# Side-chain replacements in a minibinder against an OmpR/PhoB-type domain-containing protein

Target, an OmpR/PhoB-type domain-containing protein: MSGAAPPGPPSVNESDMIRAGDLLIDRERYLVTVHGRPVRLTFMEFNALWYIVEQSGRVVTYDALAQALWGKPVPHARRRLAVIISRIRSKLGEAADIIDTVTRVGYRLAPLLAD

Starting binder: SEEEEEELEEIEEELEADEDEELTEEELDEIAKRLYRAMRRIFRRSGARSSRLEAAFQRAFTSEMSDLEESGASSEEYRRAFLFFIRLLKRILR

The predicted pose of the binder on its target:
Amino acid sequence: MSGAAPPGPPSVNESDMIRAGDLLIDRERYLVTVHGRPVRLTFMEFNALWYIVEQSGRVVTYDALAQALWGKPVPHARRRLAVIISRIRSKLGEAADIIDTVTRVGYRLAPLLAD
Amino acid sequence: SEEEEEELEEIEEELEADEDEELTEEELDEIAKRLYRAMRRIFRRSGARSSRLEAAFQRAFTSEMSDLEESGASSEEYRRAFLFFIRLLKRILR
Repeated sequence: MSGAAPPGPPSVNESDMIRAGDLLIDRERYLVTVHGRPVRLTFMEFNALWYIVEQSGRVVTYDALAQALWGKPVPHARRRLAVIISRIRSKLGEAADIIDTVTRVGYRLAPLLAD
Repeated sequence: SEEEEEELEEIEEELEADEDEELTEEELDEIAKRLYRAMRRIFRRSGARSSRLEAAFQRAFTSEMSDLEESGASSEEYRRAFLFFIRLLKRILR
């Protein structure tokens, strides 16, 4: 891992596009492609995937992801996150392993894709 | 800017023109994406006067969208929420 900084306040130099192996994420267009094929994600699914990929393989705890998505405590946060991640995985198809689950801790970009 | 204001007005007109029609999940999702993208552009073009203000807006918007989804909100409730955020962004532009 290249030691990318954790997400924080917006800055003038932040990228709106991330490439991780065959995964391309364009935040400006809300576009995700895997092996060049478009993958349609909902608003919340995209934001979750973006936050995870932006952490470059660091484990994103359930609390951290919930804070990034909702900005406040929500009921059943882990269950709601699991539903979102499951939907992302279903839509990624063969590329579902891009998101690695760290049991009882959270989620991360699969270590092979983290640079 | 003039481009972002035009996009906000276009979204507003679409929401008001079809007020009696049900919005599909796909339509709601596309509107949310368009509005959020416009928000990011507005804050960037205004020189990002306060990254704190942009972050607060982002959290309020995503929190509201999440609450509406969890509650099974009606199309009317979604329209009301979208129009609220559109008006707020238009005030920032002025």

All structures and binding outcomes described here were computed, not measured.

## Asparagine in place of Lys33, valine in place of Arg59

Against the target, this candidate was predicted to perform worse than the starting design, which remained the current lead. Binder Lys33 had rested against target Tyr30, Thr42 and Phe43 and hydrogen-bonded to the Leu41 backbone, while binder Arg59 had touched target Gly71. The candidate could not be placed reliably, perhaps because the shorter side chains lacked that reach.

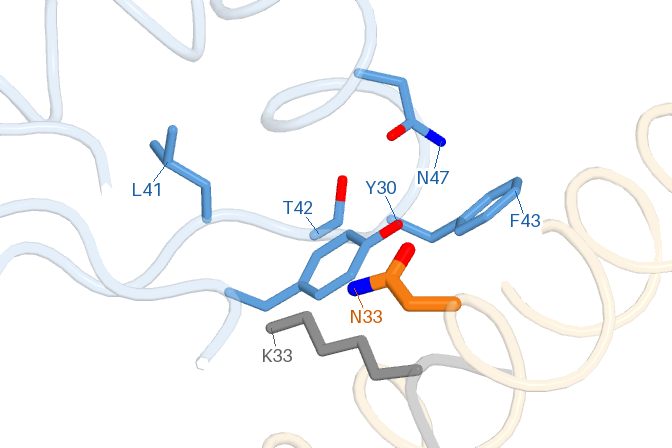
Asparagine (orange) in place of binder Lys33 (gray), with target Tyr30, Leu41, Thr42 and Phe43 (blue). These views use one predicted model apiece and draw its polar contacts as dashes; some don't hold up in repeat predictions, and the text doesn't count them.

## Tyrosine in place of Asp29, serine in place of Glu30

With these replacements, the modelled association seemed to deteriorate, and no dependable complex emerged. Binder Asp29 had contacted target Thr42 and hydrogen-bonded to the Phe43 backbone, whereas binder Glu30 had no consistent partner. A bulky ring may have been unsuited to approaching that backbone.

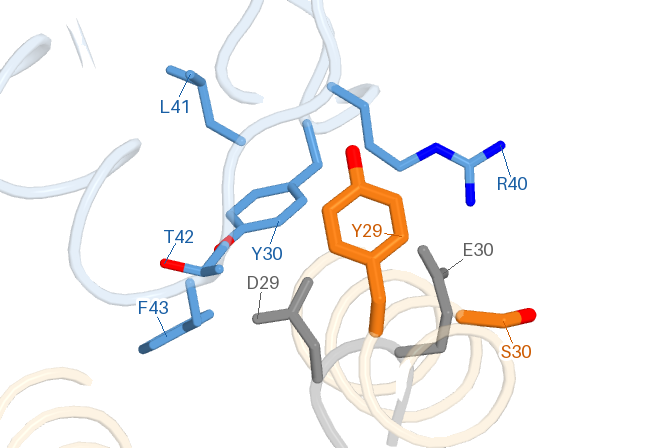
Tyrosine and serine in place of binder Asp29 and Glu30, with target Arg40, Thr42 and Phe43.

## Glutamine in place of Lys33, alanine in place of Ser63

With this pair installed, the candidate was expected to prove an inferior binder. Its placement was uncertain. It lacked both the well-connected Lys33 and the Ser63 hydroxyl that had bonded to target Lys72. A second setback on removing Lys33 suggested that the lysine mattered.

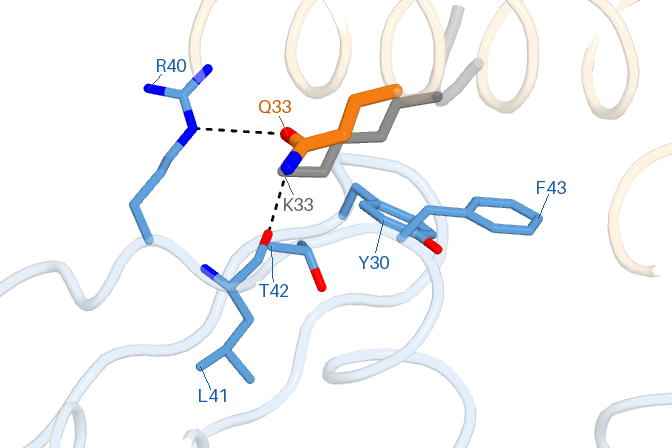
Glutamine in place of binder Lys33, with target Tyr30, Leu41, Thr42 and Phe43.

## Isoleucine in place of Thr62, leucine in place of Glu70

Judged against the current lead, this candidate's predicted hold was far firmer, and both replacements were kept. Binder Ile62 still met target Phe43 and exchanged threonine's hydrogen bond to the Leu69 backbone for packing against that residue. Binder Leu70 lay against target Arg80 without the former salt bridge. Binder Ser66 and Asp67 also lost polar contacts, although Asp29 gained a salt bridge to target Arg40. Added nonpolar packing plausibly outweighed the losses.

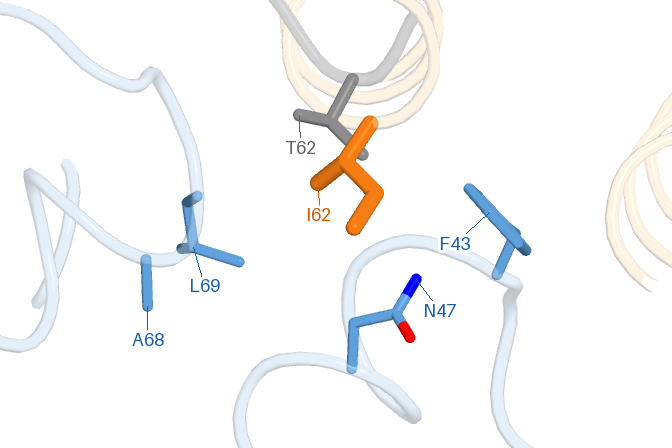
Isoleucine in place of binder Thr62, with target Phe43, Asn47 and Leu69.

## Glutamate in place of Arg37, lysine in place of Met65

These replacements greatly reduced predicted affinity and left the binding geometry unresolved. Binder Arg37 had contacted target Glu28 and bonded to its backbone, and binder Met65 had leaned on target Phe43. An acid facing Glu28, a charge beside the aromatic ring, or both may have been responsible.

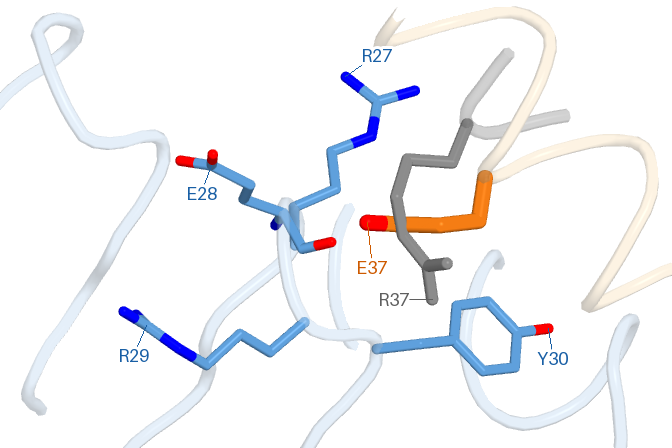
Glutamate in place of binder Arg37, with target Glu28 and Tyr30.

## Valine in place of Arg37, alanine in place of Ser63

This form was predicted to perform better than the current lead and succeeded it. Binder Val37 gave up arginine's contacts with target Glu28 and settled against Tyr30. Binder Ala63 stayed against target Trp70 without serine's hydrogen bonds, and binder Arg44 gained a salt bridge to target Glu28. Position 37 evidently needed no positive charge, and the tolerance of Ala63 further implicated Gln33 in the earlier setback.

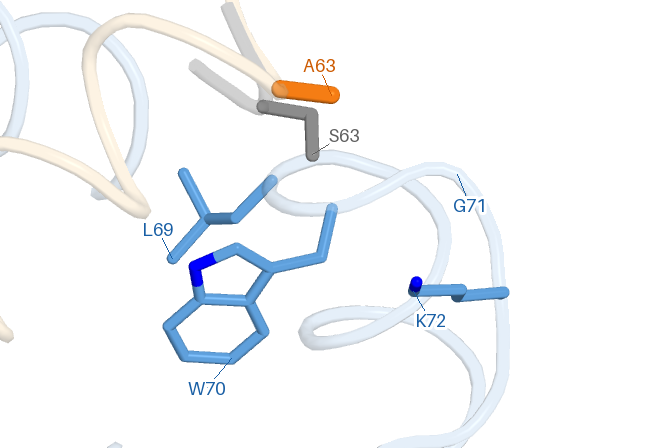
Alanine in place of binder Ser63, with target Leu69, Trp70 and Lys72.

## Serine in place of Phe61, arginine in place of Ser66

With these replacements, the computed association seemed to deteriorate sharply, and the candidate had no trustworthy placement. Binder Phe61 had packed against target Phe43, and binder Ser66 against target Met44 and Trp70. Losing an aromatic partner for Phe43 and crowding a small site with arginine were both plausible causes.

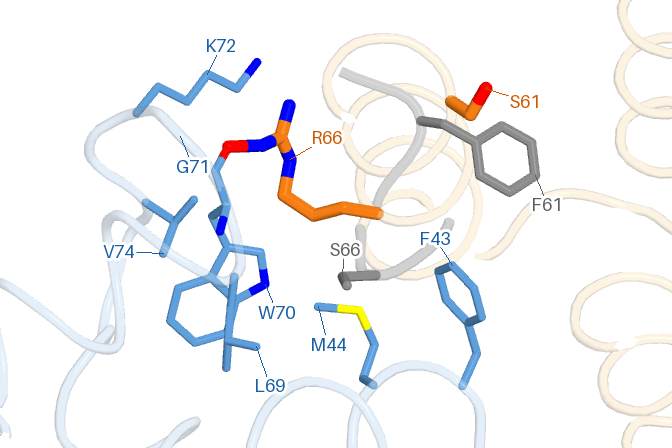
Serine and arginine in place of binder Phe61 and Ser66, with target Phe43, Met44 and Trp70.

## Phenylalanine in place of Tyr36, isoleucine in place of Arg40

With this pair installed, the candidate was expected to be a markedly inferior binder. Binder Phe36 preserved the contacts with target Tyr30 and Phe43. Binder Ile40 touched target Arg27, removing a like-charge encounter but also a salt bridge to target Asp16, and binder Glu69 left target Met44. These modest changes did not readily explain so large a decline.

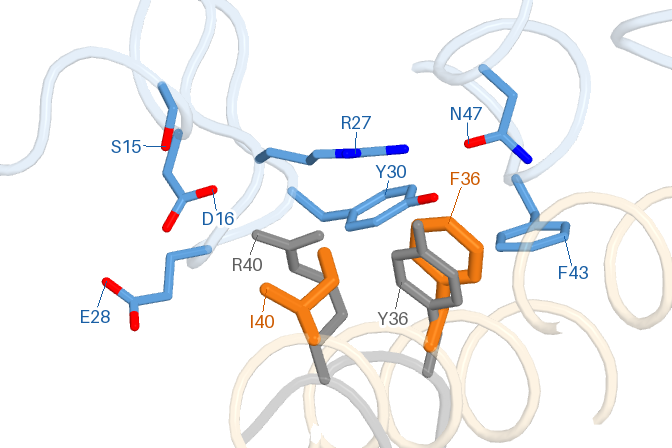
Phenylalanine and isoleucine in place of binder Tyr36 and Arg40, with target Asp16, Arg27, Tyr30 and Phe43.

## Isoleucine in place of Tyr36, serine in place of Arg40

Relative to the current lead, this candidate's modelled hold was far looser, and its contacts could not be assigned. Smaller side chains replaced both the ring lying against target Tyr30 and Phe43 and the arginine paired with target Asp16, possibly leaving this region underfilled.

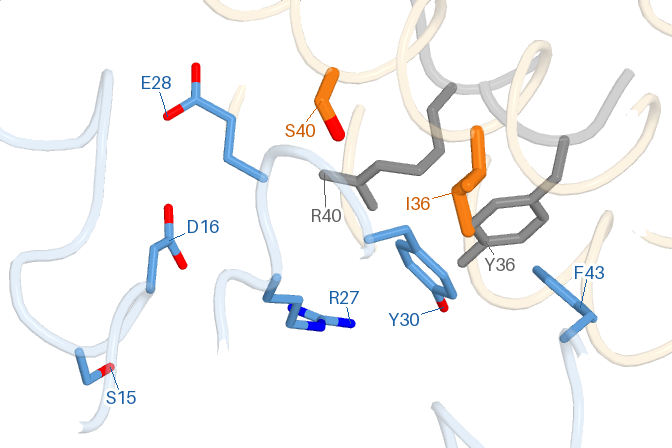
Isoleucine and serine in place of binder Tyr36 and Arg40, with target Asp16, Arg27, Tyr30 and Phe43.

## Arginine in place of Ala32, aspartate in place of Glu69

These replacements reduced predicted affinity. Binder Arg32 contacted target Phe43 as alanine had. The shorter binder Asp69 lost a hydrogen bond to target Thr42 and only grazed Met44. Binder Ala63, Met65 and Ser66 each lost a packing contact, which suggested a less favorable seating of their helix despite new contacts with target Trp70.

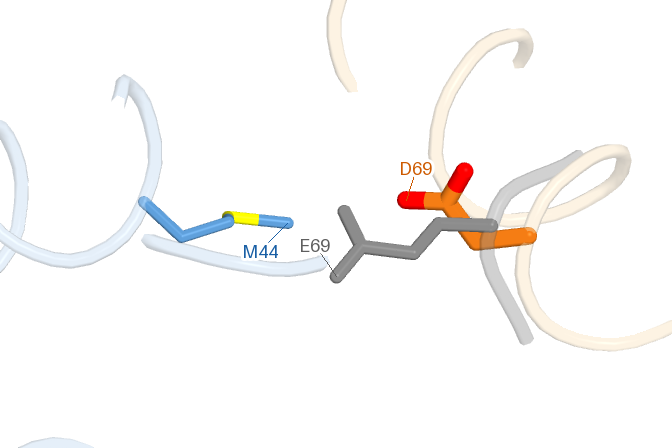
Aspartate in place of binder Glu69 near target Met44, with the previous binder superimposed on the new pose.

## Isoleucine in place of Arg40, glycine in place of Ser66

Against the target, this form was predicted to outperform the current lead, and it was carried forward. Binder Ile40 replaced arginine's mixed attraction and repulsion with packing against target Asp16, Arg27 and Glu28. Binder Gly66 only brushed the surface that serine had pressed against, and binder Tyr36 gained a hydrogen bond to target Asn47. Because Ile40 had fared poorly alongside Phe36 and Ser66, its value probably depended on context; glycine may have let the binder settle differently.

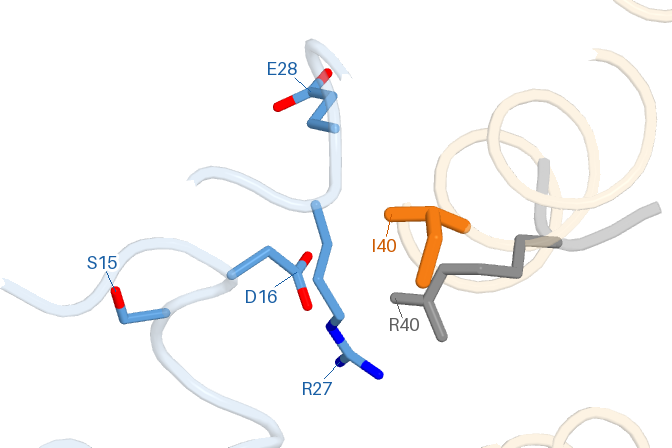
Isoleucine in place of binder Arg40, with target Asp16, Arg27 and Glu28.

## Tryptophan in place of Tyr36, histidine in place of Arg41

With these replacements, the predicted association seemed to weaken. Binder Trp36 bonded to the backbone of target Arg27 but lost Asn47, while binder His41 stayed in contact with target Glu28. Binder Val37 and Ile40 parted from target Tyr30 and Asp16, respectively, perhaps displaced by the larger ring.

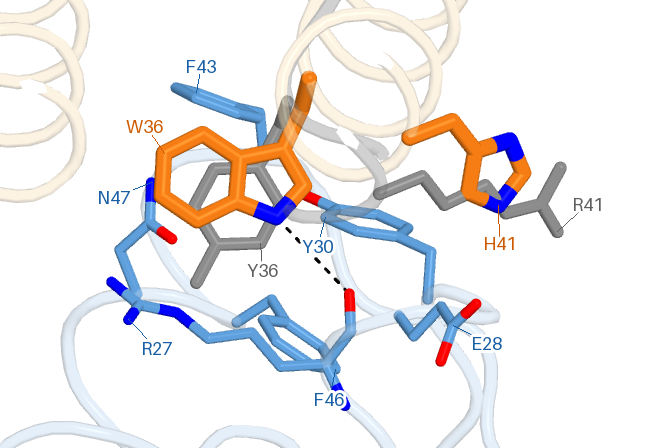
Tryptophan and histidine in place of binder Tyr36 and Arg41, with target Arg27, Glu28, Tyr30 and Asn47.

## Methionine in place of Ile62, tyrosine in place of Leu70

Carrying this pair, the candidate was expected to prove a much poorer binder. Binder Met62 retained target Phe43 and Asn47, and binder Tyr70 added target Pro75 to Val74 and Arg80. Elsewhere, binder Tyr36 lost target Asn47 and binder Ile40 lost target Asp16. The local contacts did not explain the decline, although longer side chains may have disturbed the overall fit.

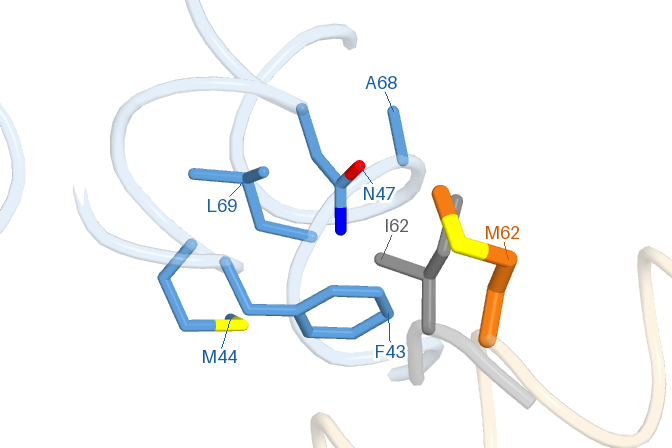
Methionine in place of binder Ile62, with target Phe43, Met44 and Asn47.

## Lysine in place of Tyr36, glutamine in place of Asp67

Judged against the current lead, this candidate's computed hold was firmer, and both replacements were retained. Binder Lys36 lost target Asn47 but still lay against Tyr30 and Phe43, where its aliphatic stem and cationic tip may have suited the rings despite nearby target Arg27. Binder Gln67 traded a salt bridge with target Lys72 for packing against it and a hydrogen bond to the Trp70 backbone. Neither contribution was isolated.

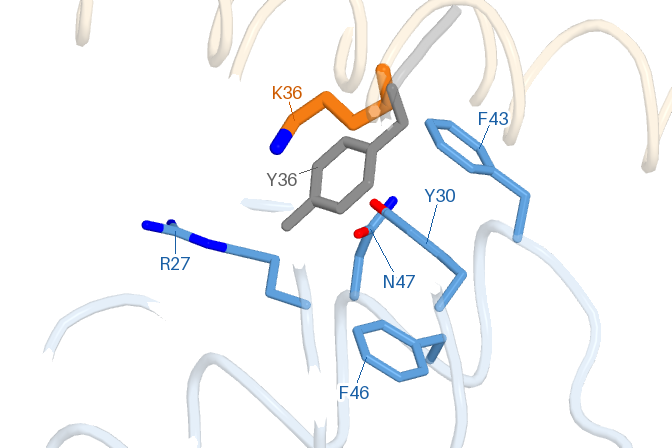
Lysine in place of binder Tyr36, with target Arg27, Tyr30 and Phe43.

## Tyrosine in place of Arg44, arginine in place of Gln67

These replacements strongly reduced modelled affinity. Binder Tyr44 touched target Val12 but forfeited the salt bridge to Glu28. Binder Arg67 lost the backbone bond to target Trp70 and scarcely reached Lys72, whose like charge probably disfavored it.

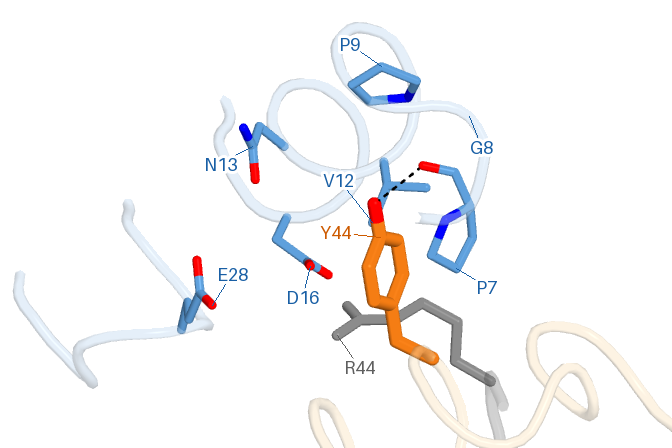
Tyrosine in place of binder Arg44, with target Val12, Asp16 and Glu28.

## Methionine in place of Glu26, arginine in place of Lys36

This form was predicted to perform on a par with the current lead and was not adopted. Binder Arg36 reproduced lysine's contacts. Binder Met26 lost the salt bridge to target Arg40, but binder Asp29 formed one instead, possibly compensating.

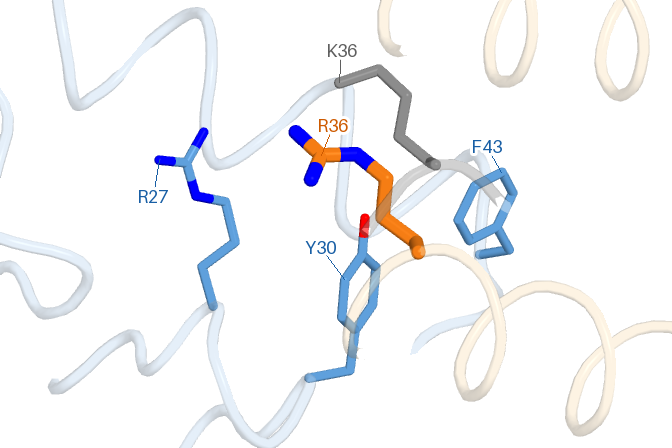
Arginine in place of binder Lys36, with target Arg27, Tyr30 and Phe43.

## Aspartate in place of Glu69, tryptophan in place of Leu70

With these replacements, the modelled association seemed to deteriorate severely. Binder Asp69 lost glutamate's marginal contact with target Met44. The new tryptophan reached target Pro75 but left target Trp70, and the distant salt bridge between binder Arg44 and target Glu28 disappeared. A large ring at position 70 may again have shifted the binder, although Asp69 had also featured in an earlier decline.

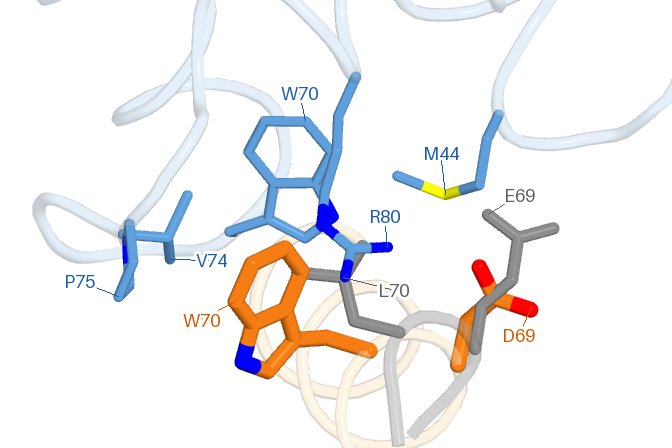
Aspartate and tryptophan in place of binder Glu69 and Leu70, with target Met44, Trp70, Pro75 and Arg80.

## Asparagine in place of Asp29, isoleucine in place of Lys36

With this pair installed, the candidate was expected to be an equivalent binder, and the current lead stood. Binder Asn29 preserved the hydrogen bond to the backbone of target Phe43. Binder Ile36 packed against target Tyr30 and Phe43 without a like charge near Arg27. Charge thus appeared dispensable at both positions.

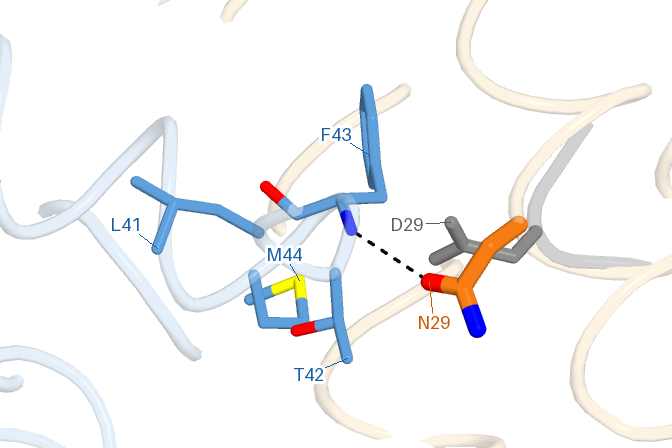
Asparagine in place of binder Asp29, with target Thr42 and Phe43.

## Final design and target preferences

The best design carried Lys36, Val37, Ile40, Ile62, Ala63, Gly66, Gln67 and Leu70. It had a confidently modelled interface and was predicted to bind far better than the starting design.

Final binder: SEEEEEELEEIEEELEADEDEELTEEELDEIAKRLKVAMIRIFRRSGARSSRLEAAFQRAFIAEMGQLELSGASSEEYRRAFLFFIRLLKRILR

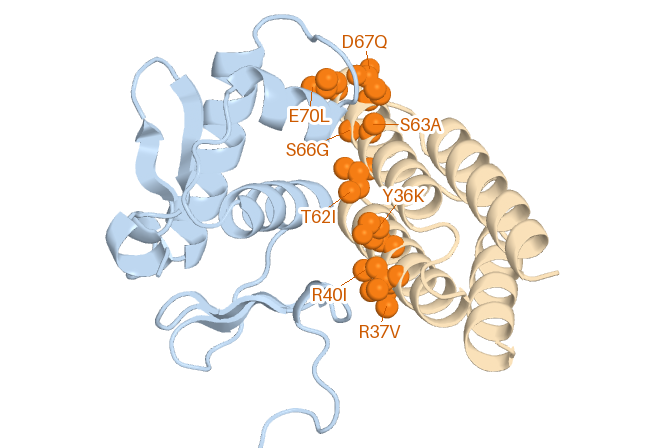
The final complex, with the target pale blue, the binder pale orange and side chains differing from the start as orange spheres.

Because replacements came in pairs, preferences at single positions remained inferences. The predictions favored enclosing target Phe43 between two binder helices, using nonpolar Ala32, Phe61, Ile62 and Met65 together with Lys33. They also favored hydrogen bonds to the target backbone from binder Lys33, Gln67 and aspartate or asparagine at position 29.

Along target Arg27, Glu28 and Tyr30, the preferred binder had lysine, arginine or isoleucine at 36, valine at 37, isoleucine at 40 (accompanied by Gly66) and a salt-bridging arginine at 44. Around target Trp70, Val74 and Arg80, it had small residues at 63 and 66 and leucine at 70.

The predictions disfavored candidates that shortened binder Lys33, Phe61 or Glu69, put methionine at 62 or tryptophan at 36, or placed large rings at 29, 44 or 70. They likewise disfavored those with an acid at 37 or a positive charge at 32, 65, 66 or 67.